# Nanobody mutants against COX assembly mitochondrial protein from Zoopagales

Target sequence: MHTLTRQEEEQLLTEFQKRARKHCDPAIKAFADCATGRTVSVIWACRPLQREMNACLKSYGESGELERMKLELLRQKRARAAAASQASTAETRSE

Starting nanobody, numbered sequentially along the chain: QVQLQESGGGLVQPGGSLRLSCAASGRNFSIIMDSWFRQAPGKEREFVAVATEDDGETFYADSVQGRFTVSRDDAKNTVYLQMNSLKPEDTAVYYCAILVMDEDFTAELYWGQGTQVTVSS

Predicted structure:
């Protein structure tokens, strides 16, 4: 059976979130720059930039990239299992 | 949901040091930006410092530049504000403000409850 373990899924989500942050870095920086040097009451003026940042993050989250990452990890697991089975078979040959 | 717990405040003499902590807890979240604000009596809450996760870029208010340092311990999901060479005008309630992305890829700014810092002889 070739499914992802809970640990594998968590690690994959962590990497996916990291990629999302990198992809949306300009929008994150724009929000951070807007919030820099402001009082709390002025941070409400940064809401359009917060919305743009969230649109970027949501778009990345819905891109299908996580599904592609899952399929690739499953492919790698199958390849390792196949290689281990072949190595075990080769080890039992004495001739 | 993410919850923040601040600690490390107190009374210190001028020239002294304090380290504030802001520990984040919750499930399946990612910290994008950590910042600190402060509010002196009768004033609005004002910016102190900010750091973004990706580049480690930091920006400080002119009044604290060179005296305060932001840092982070990813293993503990805790952000820190190291305050050195403290002055009476640094007296305020200090708040951490952390921009957190949840598992639904929504980023929101979460605020700590505030911790009092008093610099007085």
């Amino acid at each position: 059976m070739h499914t992802l373990t809970r640990q594998e899924e968590e690690q994959l989500l962590t990497e996916f979130q990291k990629r999302a942050r990198k992809h949306c870095d300009p929008a994150i920086k724009a929000f951070a720059d807007c919030a820099t040097g402001r009082t709390v009451s002025v941070i409400w003026a940064c809401r359009p930039l917060q919305r743009e940042m969230n649109a970027c993050l949501k778009s990345y989250g819905e891109s299908g990239e996580l599904e592609r990452m899952k399929l690739e990890l499953l492919r790698q697991k199958r390849a390792r299992a196949a290689a281990a089975s072949q190595a075990s078979t080769a080890e039992t040959r004495s001739e | 949901q993410v919850q923040l717990q601040e600690s490390g405040g107190g009374l210190v003499q001028p020239g002294g040091s304090l380290r504030l902590s802001c520990a984040a807890s919750g499930r399946n979240f990612s910290i994008i930006m950590d910042s600190w604000f402060r509010q002196a009596p009768g004033k609005e809450r004002e910016f102190v410092a900010v750091a973004t996760e990706d580049d480690g870029e930091t920006f400080y208010a002119d009044s604290v530049q060179g005296r305060f340092t932001v840092s982070r311990d990813d293993a503990k999901n805790t952000v820190y504000l190291q305050m050195n060479s403290l002055k009476p005008e640094d007296t305020a309630v200090y708040y951490c403000a952390i921009l957190v992305m949840d598992e639904d890829f929504t980023a929101e700014l979460y605020w700590g409850q505030g911790t009092q810092v008093t610099v007085s002889s």

All structures and binding changes here are computed predictions rather than measurements.

1. If Asp54 to Ser is engineered into the binder's CDR2, the target is predicted to find it an essentially unchanged partner. Serine replaces a like-charge approach to target Asp25 with a hydrogen bond, but this brings no clear benefit. The starting design remains the reference.

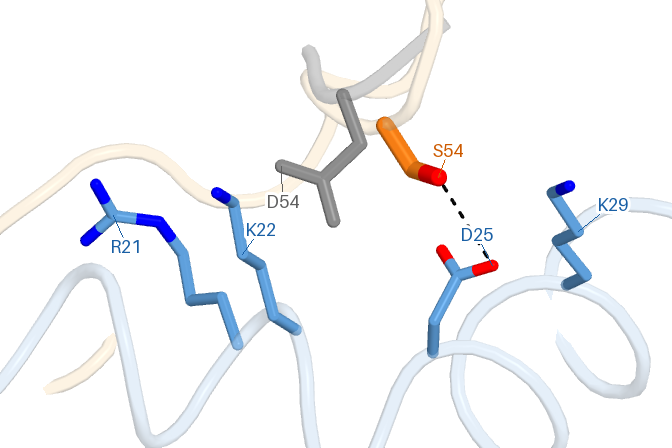
Asp54 to Ser near target Arg21, Lys22, Asp25 and Lys29, with the old side chain gray, the new one orange and target residues blue. These views use one predicted model apiece and draw its polar contacts as dashes; the text counts only contacts that most of the models share.

2. Carrying Met33 to Phe in CDR1, the binder is predicted to bind better than the reference. Methionine touches target Ala32, while phenylalanine also reaches target Phe31. A rigid aromatic ring probably suits this nonpolar helical surface. Although some framework contacts are lost, this mutant becomes the reference.

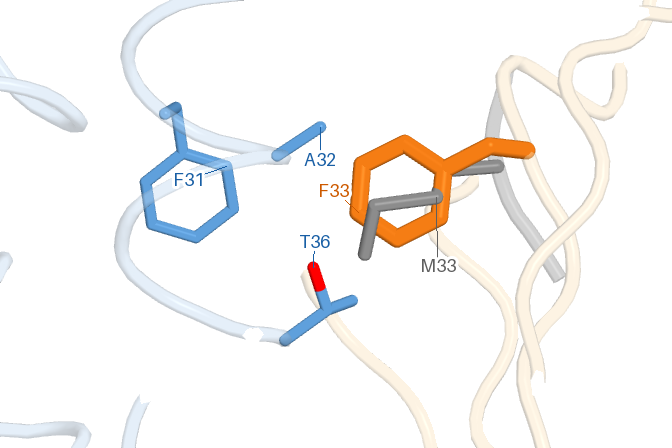
Met33 to Phe with target Phe31, Ala32 and Thr36.

3. Under Glu103 to Arg and Phe105 to Met, both in CDR3, predicted binding is unaffected. Arginine only grazes target Leu13 and Gln17. Methionine keeps phenylalanine's contacts with target Phe16 and Leu57 but gives up Gln17, Ala20 and Gly61, while binder Asp102 gains a backbone hydrogen bond to target Gln17. The reference stays.

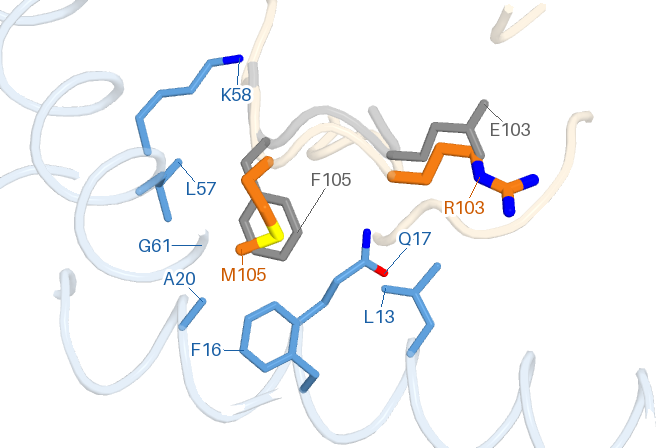
Phe105 to Met and Glu103 to Arg near target Leu13, Phe16, Gln17 and Leu57.

4. Under Ile32 to Tyr, Phe33 to Trp, Glu103 to Val and Phe105 to Leu, the modelled interface becomes weaker. Tyrosine hydrogen-bonds to the backbone of target Gln17 but leaves Ile28, and tryptophan trades target Phe31 for Ala35. Valine makes little contact, and leucine retains most of phenylalanine's partners. Lost nonpolar packing in CDR1 may contribute, though no mutation is isolated. None is kept.

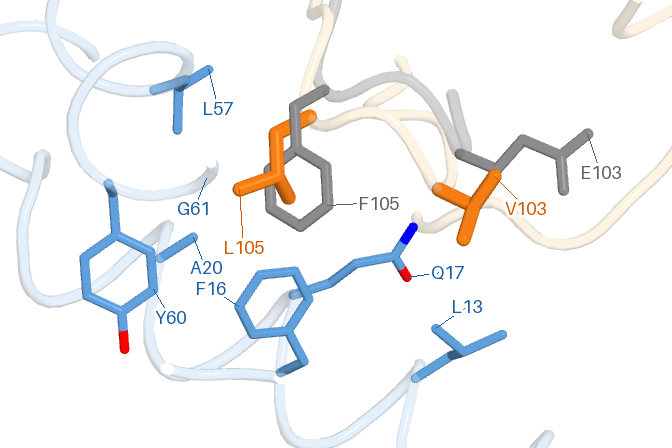
Phe105 to Leu and Glu103 to Val near target Leu13, Phe16, Leu57 and Tyr60.

5. With Glu53 to Ala engineered into CDR2, the target is expected to find the binder an unchanged partner. Glutamate only brushes target Arg21 in the reference. Alanine makes no lasting contact, and binder Asp54 now lies against that arginine. The glutamate appears dispensable, but the reference stays.

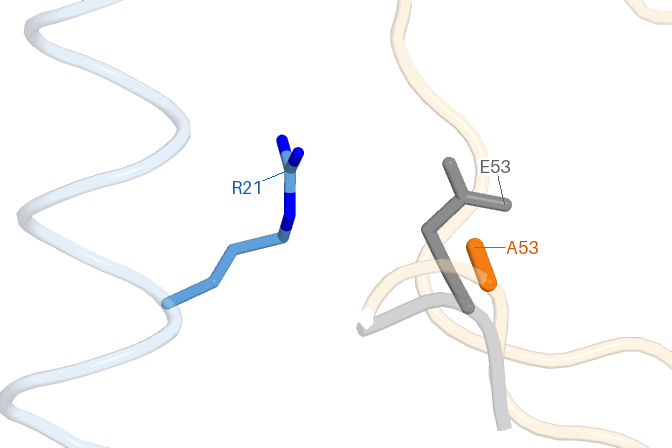
Glu53 to Ala beside target Arg21.

6. Carrying Glu57 to Tyr, Phe105 to Val, Thr106 to Asn and Ala107 to Tyr, the binder is predicted to bind far worse. It cannot be placed reliably, so the new contacts are unknown. The original residues supply a salt bridge to target Lys29, packing around Phe16, a hydrogen bond to Lys58 and contact with Met53 and Asn54. Disturbing so much of CDR3 may be costly. The reference stays.

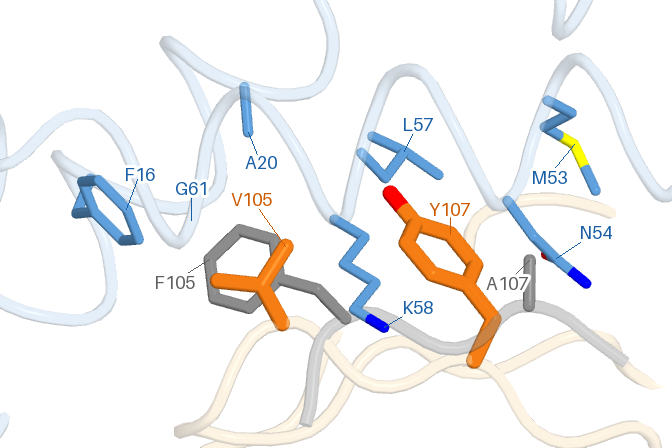
Phe105 to Val and Ala107 to Tyr near target Phe16, Met53, Asn54 and Leu57.

7. Under Ile32 to Met, Asp55 to Tyr, Asp104 to Gln and Ala107 to Asn, computed binding is far worse, with no dependable arrangement of the complex. Tyrosine cannot replace aspartate's salt bridge to target Lys29, and asparagine might crowd target Met53 and Asn54, but the cause is unresolved. All are dropped.

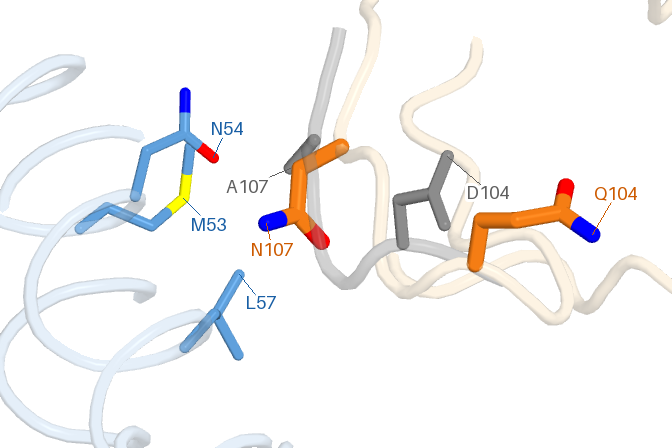
Ala107 to Asn and Asp104 to Gln, laid onto the earlier design's pose, near target Met53, Asn54 and Leu57.

8. Under Ile31 to Val, Asp54 to Tyr, Leu99 to Lys and Phe105 to Tyr, the predicted interface becomes far weaker. The binder's position is again uncertain. Lysine puts a charge where leucine meets target Phe31 and Met53, a plausible penalty, though the other mutations could share the blame. The reference stays.

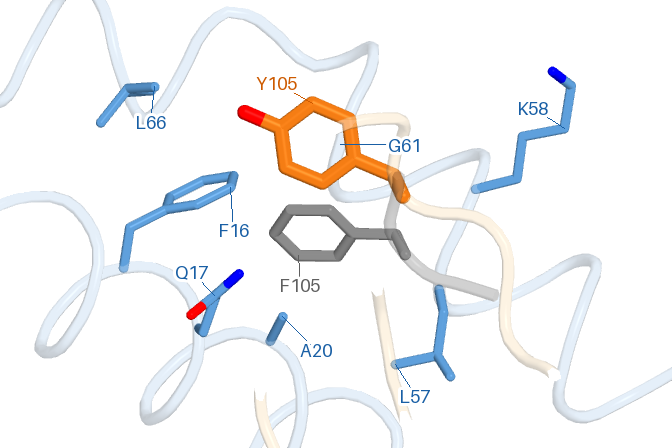
Phe105 to Tyr among target Phe16, Gln17, Ala20, Leu57 and Gly61.

9. If Phe33 to Leu is introduced, the target is predicted to find the binder a looser partner. Leucine still touches target Phe31 and Ala32 and adds Ile28, while binder Ile32 loses target Arg21 and binder Val50 loses target Thr36. Reaching Phe31 is apparently not enough, and the ring's shape probably matters. Phenylalanine stays.

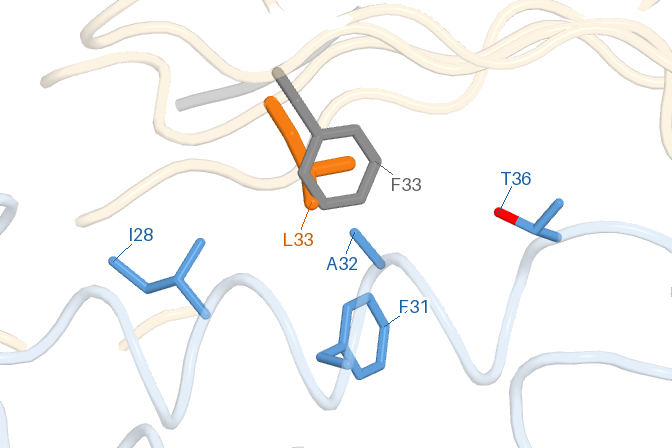
Phe33 to Leu with target Ile28, Phe31, Ala32 and Thr36.

10. Carrying Ser30 to Leu in CDR1 and Phe105 to Met, the binder is expected to bind better than the reference. Leucine exchanges serine's hydrogen bond to target Arg21 for packing along Gln17 and Lys18, whose carbon stems can support a nonpolar group. Methionine holds only target Phe16, and binder Asn28 gains target Leu13. Since Met105 brings no gain in mutant 3, leucine is the likelier contributor, though it is not tested alone. This becomes the reference.

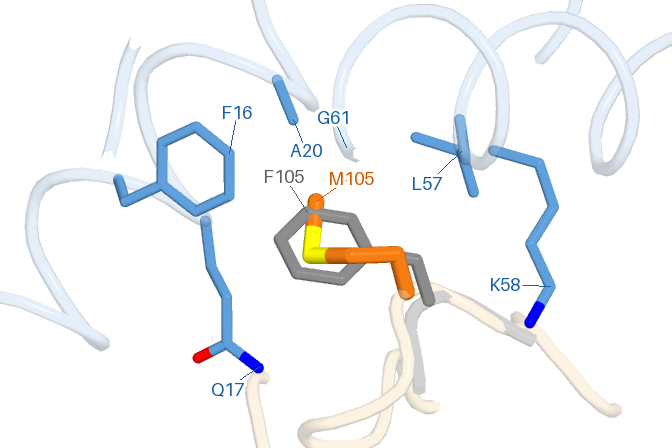
Phe105 to Met near target Phe16, Gln17, Ala20 and Leu57.

11. Under Asn28 to His, Thr52 to Tyr, Val100 to Ala and Glu103 to Arg, predicted binding is better. In CDR1, histidine keeps target Leu13, adds Thr14 and hydrogen-bonds to Glu10 and Gln17. In CDR2, tyrosine reaches target Lys29 and Ala32, where threonine has no lasting contact. Arginine rests on target Leu13 and forms a salt bridge with Glu10 that is absent in mutant 3. Position 100 stays off the interface. The broader coverage probably helps, but the credit cannot be divided. All four enter the reference.

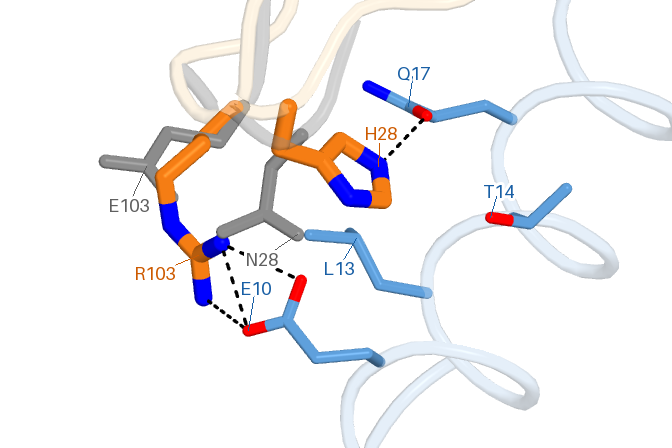
Asn28 to His and Glu103 to Arg with target Glu10, Leu13, Thr14 and Gln17.

12. Under Asp55 to Glu, Phe59 to Trp, Leu99 to Tyr and Met105 to His, the modelled interface becomes far weaker. Glutamate and tyrosine retain their predecessors' partners. Tryptophan loses target Arg38, and histidine leaves target Gln17 but hydrogen-bonds to the Leu57 backbone. Polar rings at 99 and 105 may suit their nonpolar surroundings poorly, but the contacts do not explain so large a loss. The reference stays.

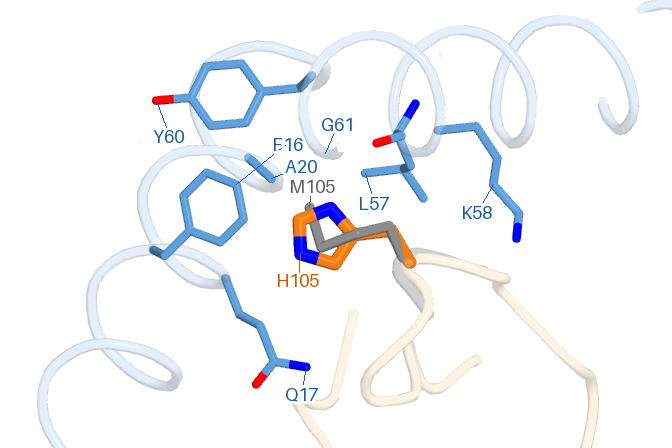
Met105 to His near target Phe16, Gln17, Leu57 and Gly61.

13. With Ala107 to Asp in CDR3, the target is expected to find the binder a looser partner. Alanine touches target Met53 and hydrogen-bonds through its backbone to Asn54. Aspartate loses both interactions, lying against Asn54 and Leu57 instead, and binder Leu99 loses target Phe31. The larger, charged side chain probably unseats the loop. Alanine stays.

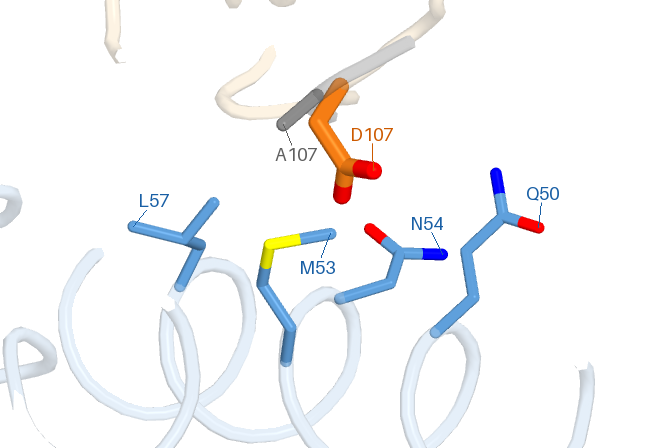
Ala107 to Asp with target Gln50, Met53, Asn54 and Leu57.

14. Carrying Asp54 to Ser and Glu57 to Ser, the binder is predicted to bind like the reference. Salt bridges from position 54 to target Arg21 and Lys22, and from 57 to target Lys29, disappear. Ser54 again replaces repulsion from target Asp25 with a hydrogen bond. Either these effects cancel or the bridges contribute little. The reference stays.

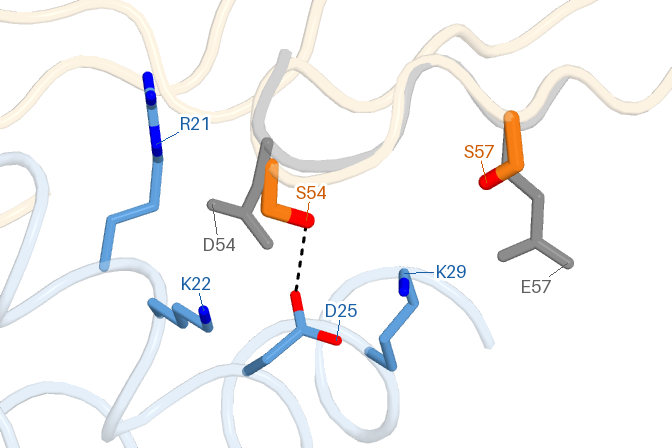
Asp54 to Ser and Glu57 to Ser with target Arg21, Lys22, Asp25 and Lys29.

15. Under Leu30 to Gln, Asp54 to Leu, Leu99 to Phe and Ala107 to Thr, computed binding is far worse. Glutamine hydrogen-bonds to target Thr14, Gln17 and Arg21 but leaves Lys18. Leu54 forfeits aspartate's salt bridges, Phe99 keeps leucine's partners, and Thr107 loses target Met53. The new hydrogen bonds may not repay the lost packing, though no single cause is established. None is kept.

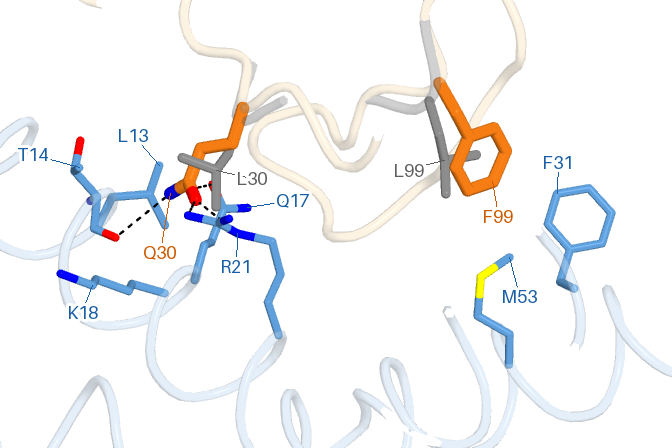
Leu30 to Gln and Leu99 to Phe near target Gln17, Lys18, Arg21, Phe31 and Met53.

16. Under Ile32 to Val, Phe33 to Asn, Leu99 to Ile and Arg103 to Phe, the predicted interface becomes weaker. Valine and isoleucine preserve the existing packing, but asparagine loses target Phe31. Phe103 cannot form the salt bridge to target Glu10, and binder His28 also loses its hydrogen bonds. Both regions may contribute to the decline. The reference stays.

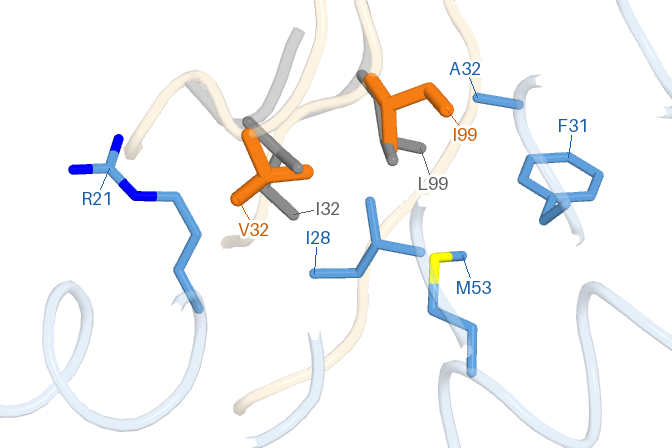
Leu99 to Ile and Ile32 to Val with target Arg21, Ile28, Phe31, Ala32 and Met53.

The best design is mutant 11, predicted to bind far better than the start through a confidently modelled interface. It carries His28, Leu30, Phe33, Tyr52, Ala100, Arg103 and Met105.

Final sequence: QVQLQESGGGLVQPGGSLRLSCAASGRHFLIIFDSWFRQAPGKEREFVAVAYEDDGETFYADSVQGRFTVSRDDAKNTVYLQMNSLKPEDTAVYYCAILAMDRDMTAELYWGQGTQVTVSS

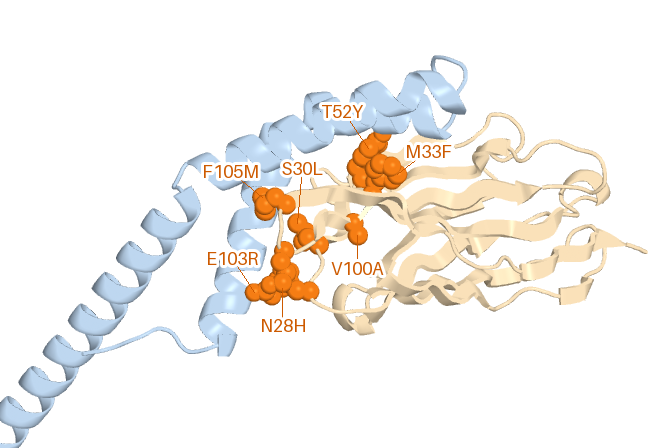
The final complex, with the target pale blue, the binder pale orange and side chains that differ from the start as orange spheres.

The predictions favor a nonpolar center over target Ile28, Phe31, Ala32 and Met53, supplied by binder Ile32, Phe33, Leu99 and Ala107. Single mutations support phenylalanine over methionine or leucine at 33, and alanine over aspartate at 107. Every replacement at 32 or 99, and every other one at 107, occurs in a poorer combination, so bulk or polarity there is suspect rather than individually tested.

Around that center, the favored design places nonpolar Leu30 along target Gln17 and Lys18, aromatic Tyr52 over target Lys29 and Ala32, and hydrogen-bonding His28 and positive Arg103 at target Glu10, all supported only in combination. Binder position 105 accepts phenylalanine or methionine against target Phe16. Adjusting the CDR2 acids at 53, 54 and 57 with small neutral residues offers little predicted benefit. Avoid putting charge into the nonpolar center or giving up its packing for extra hydrogen bonds.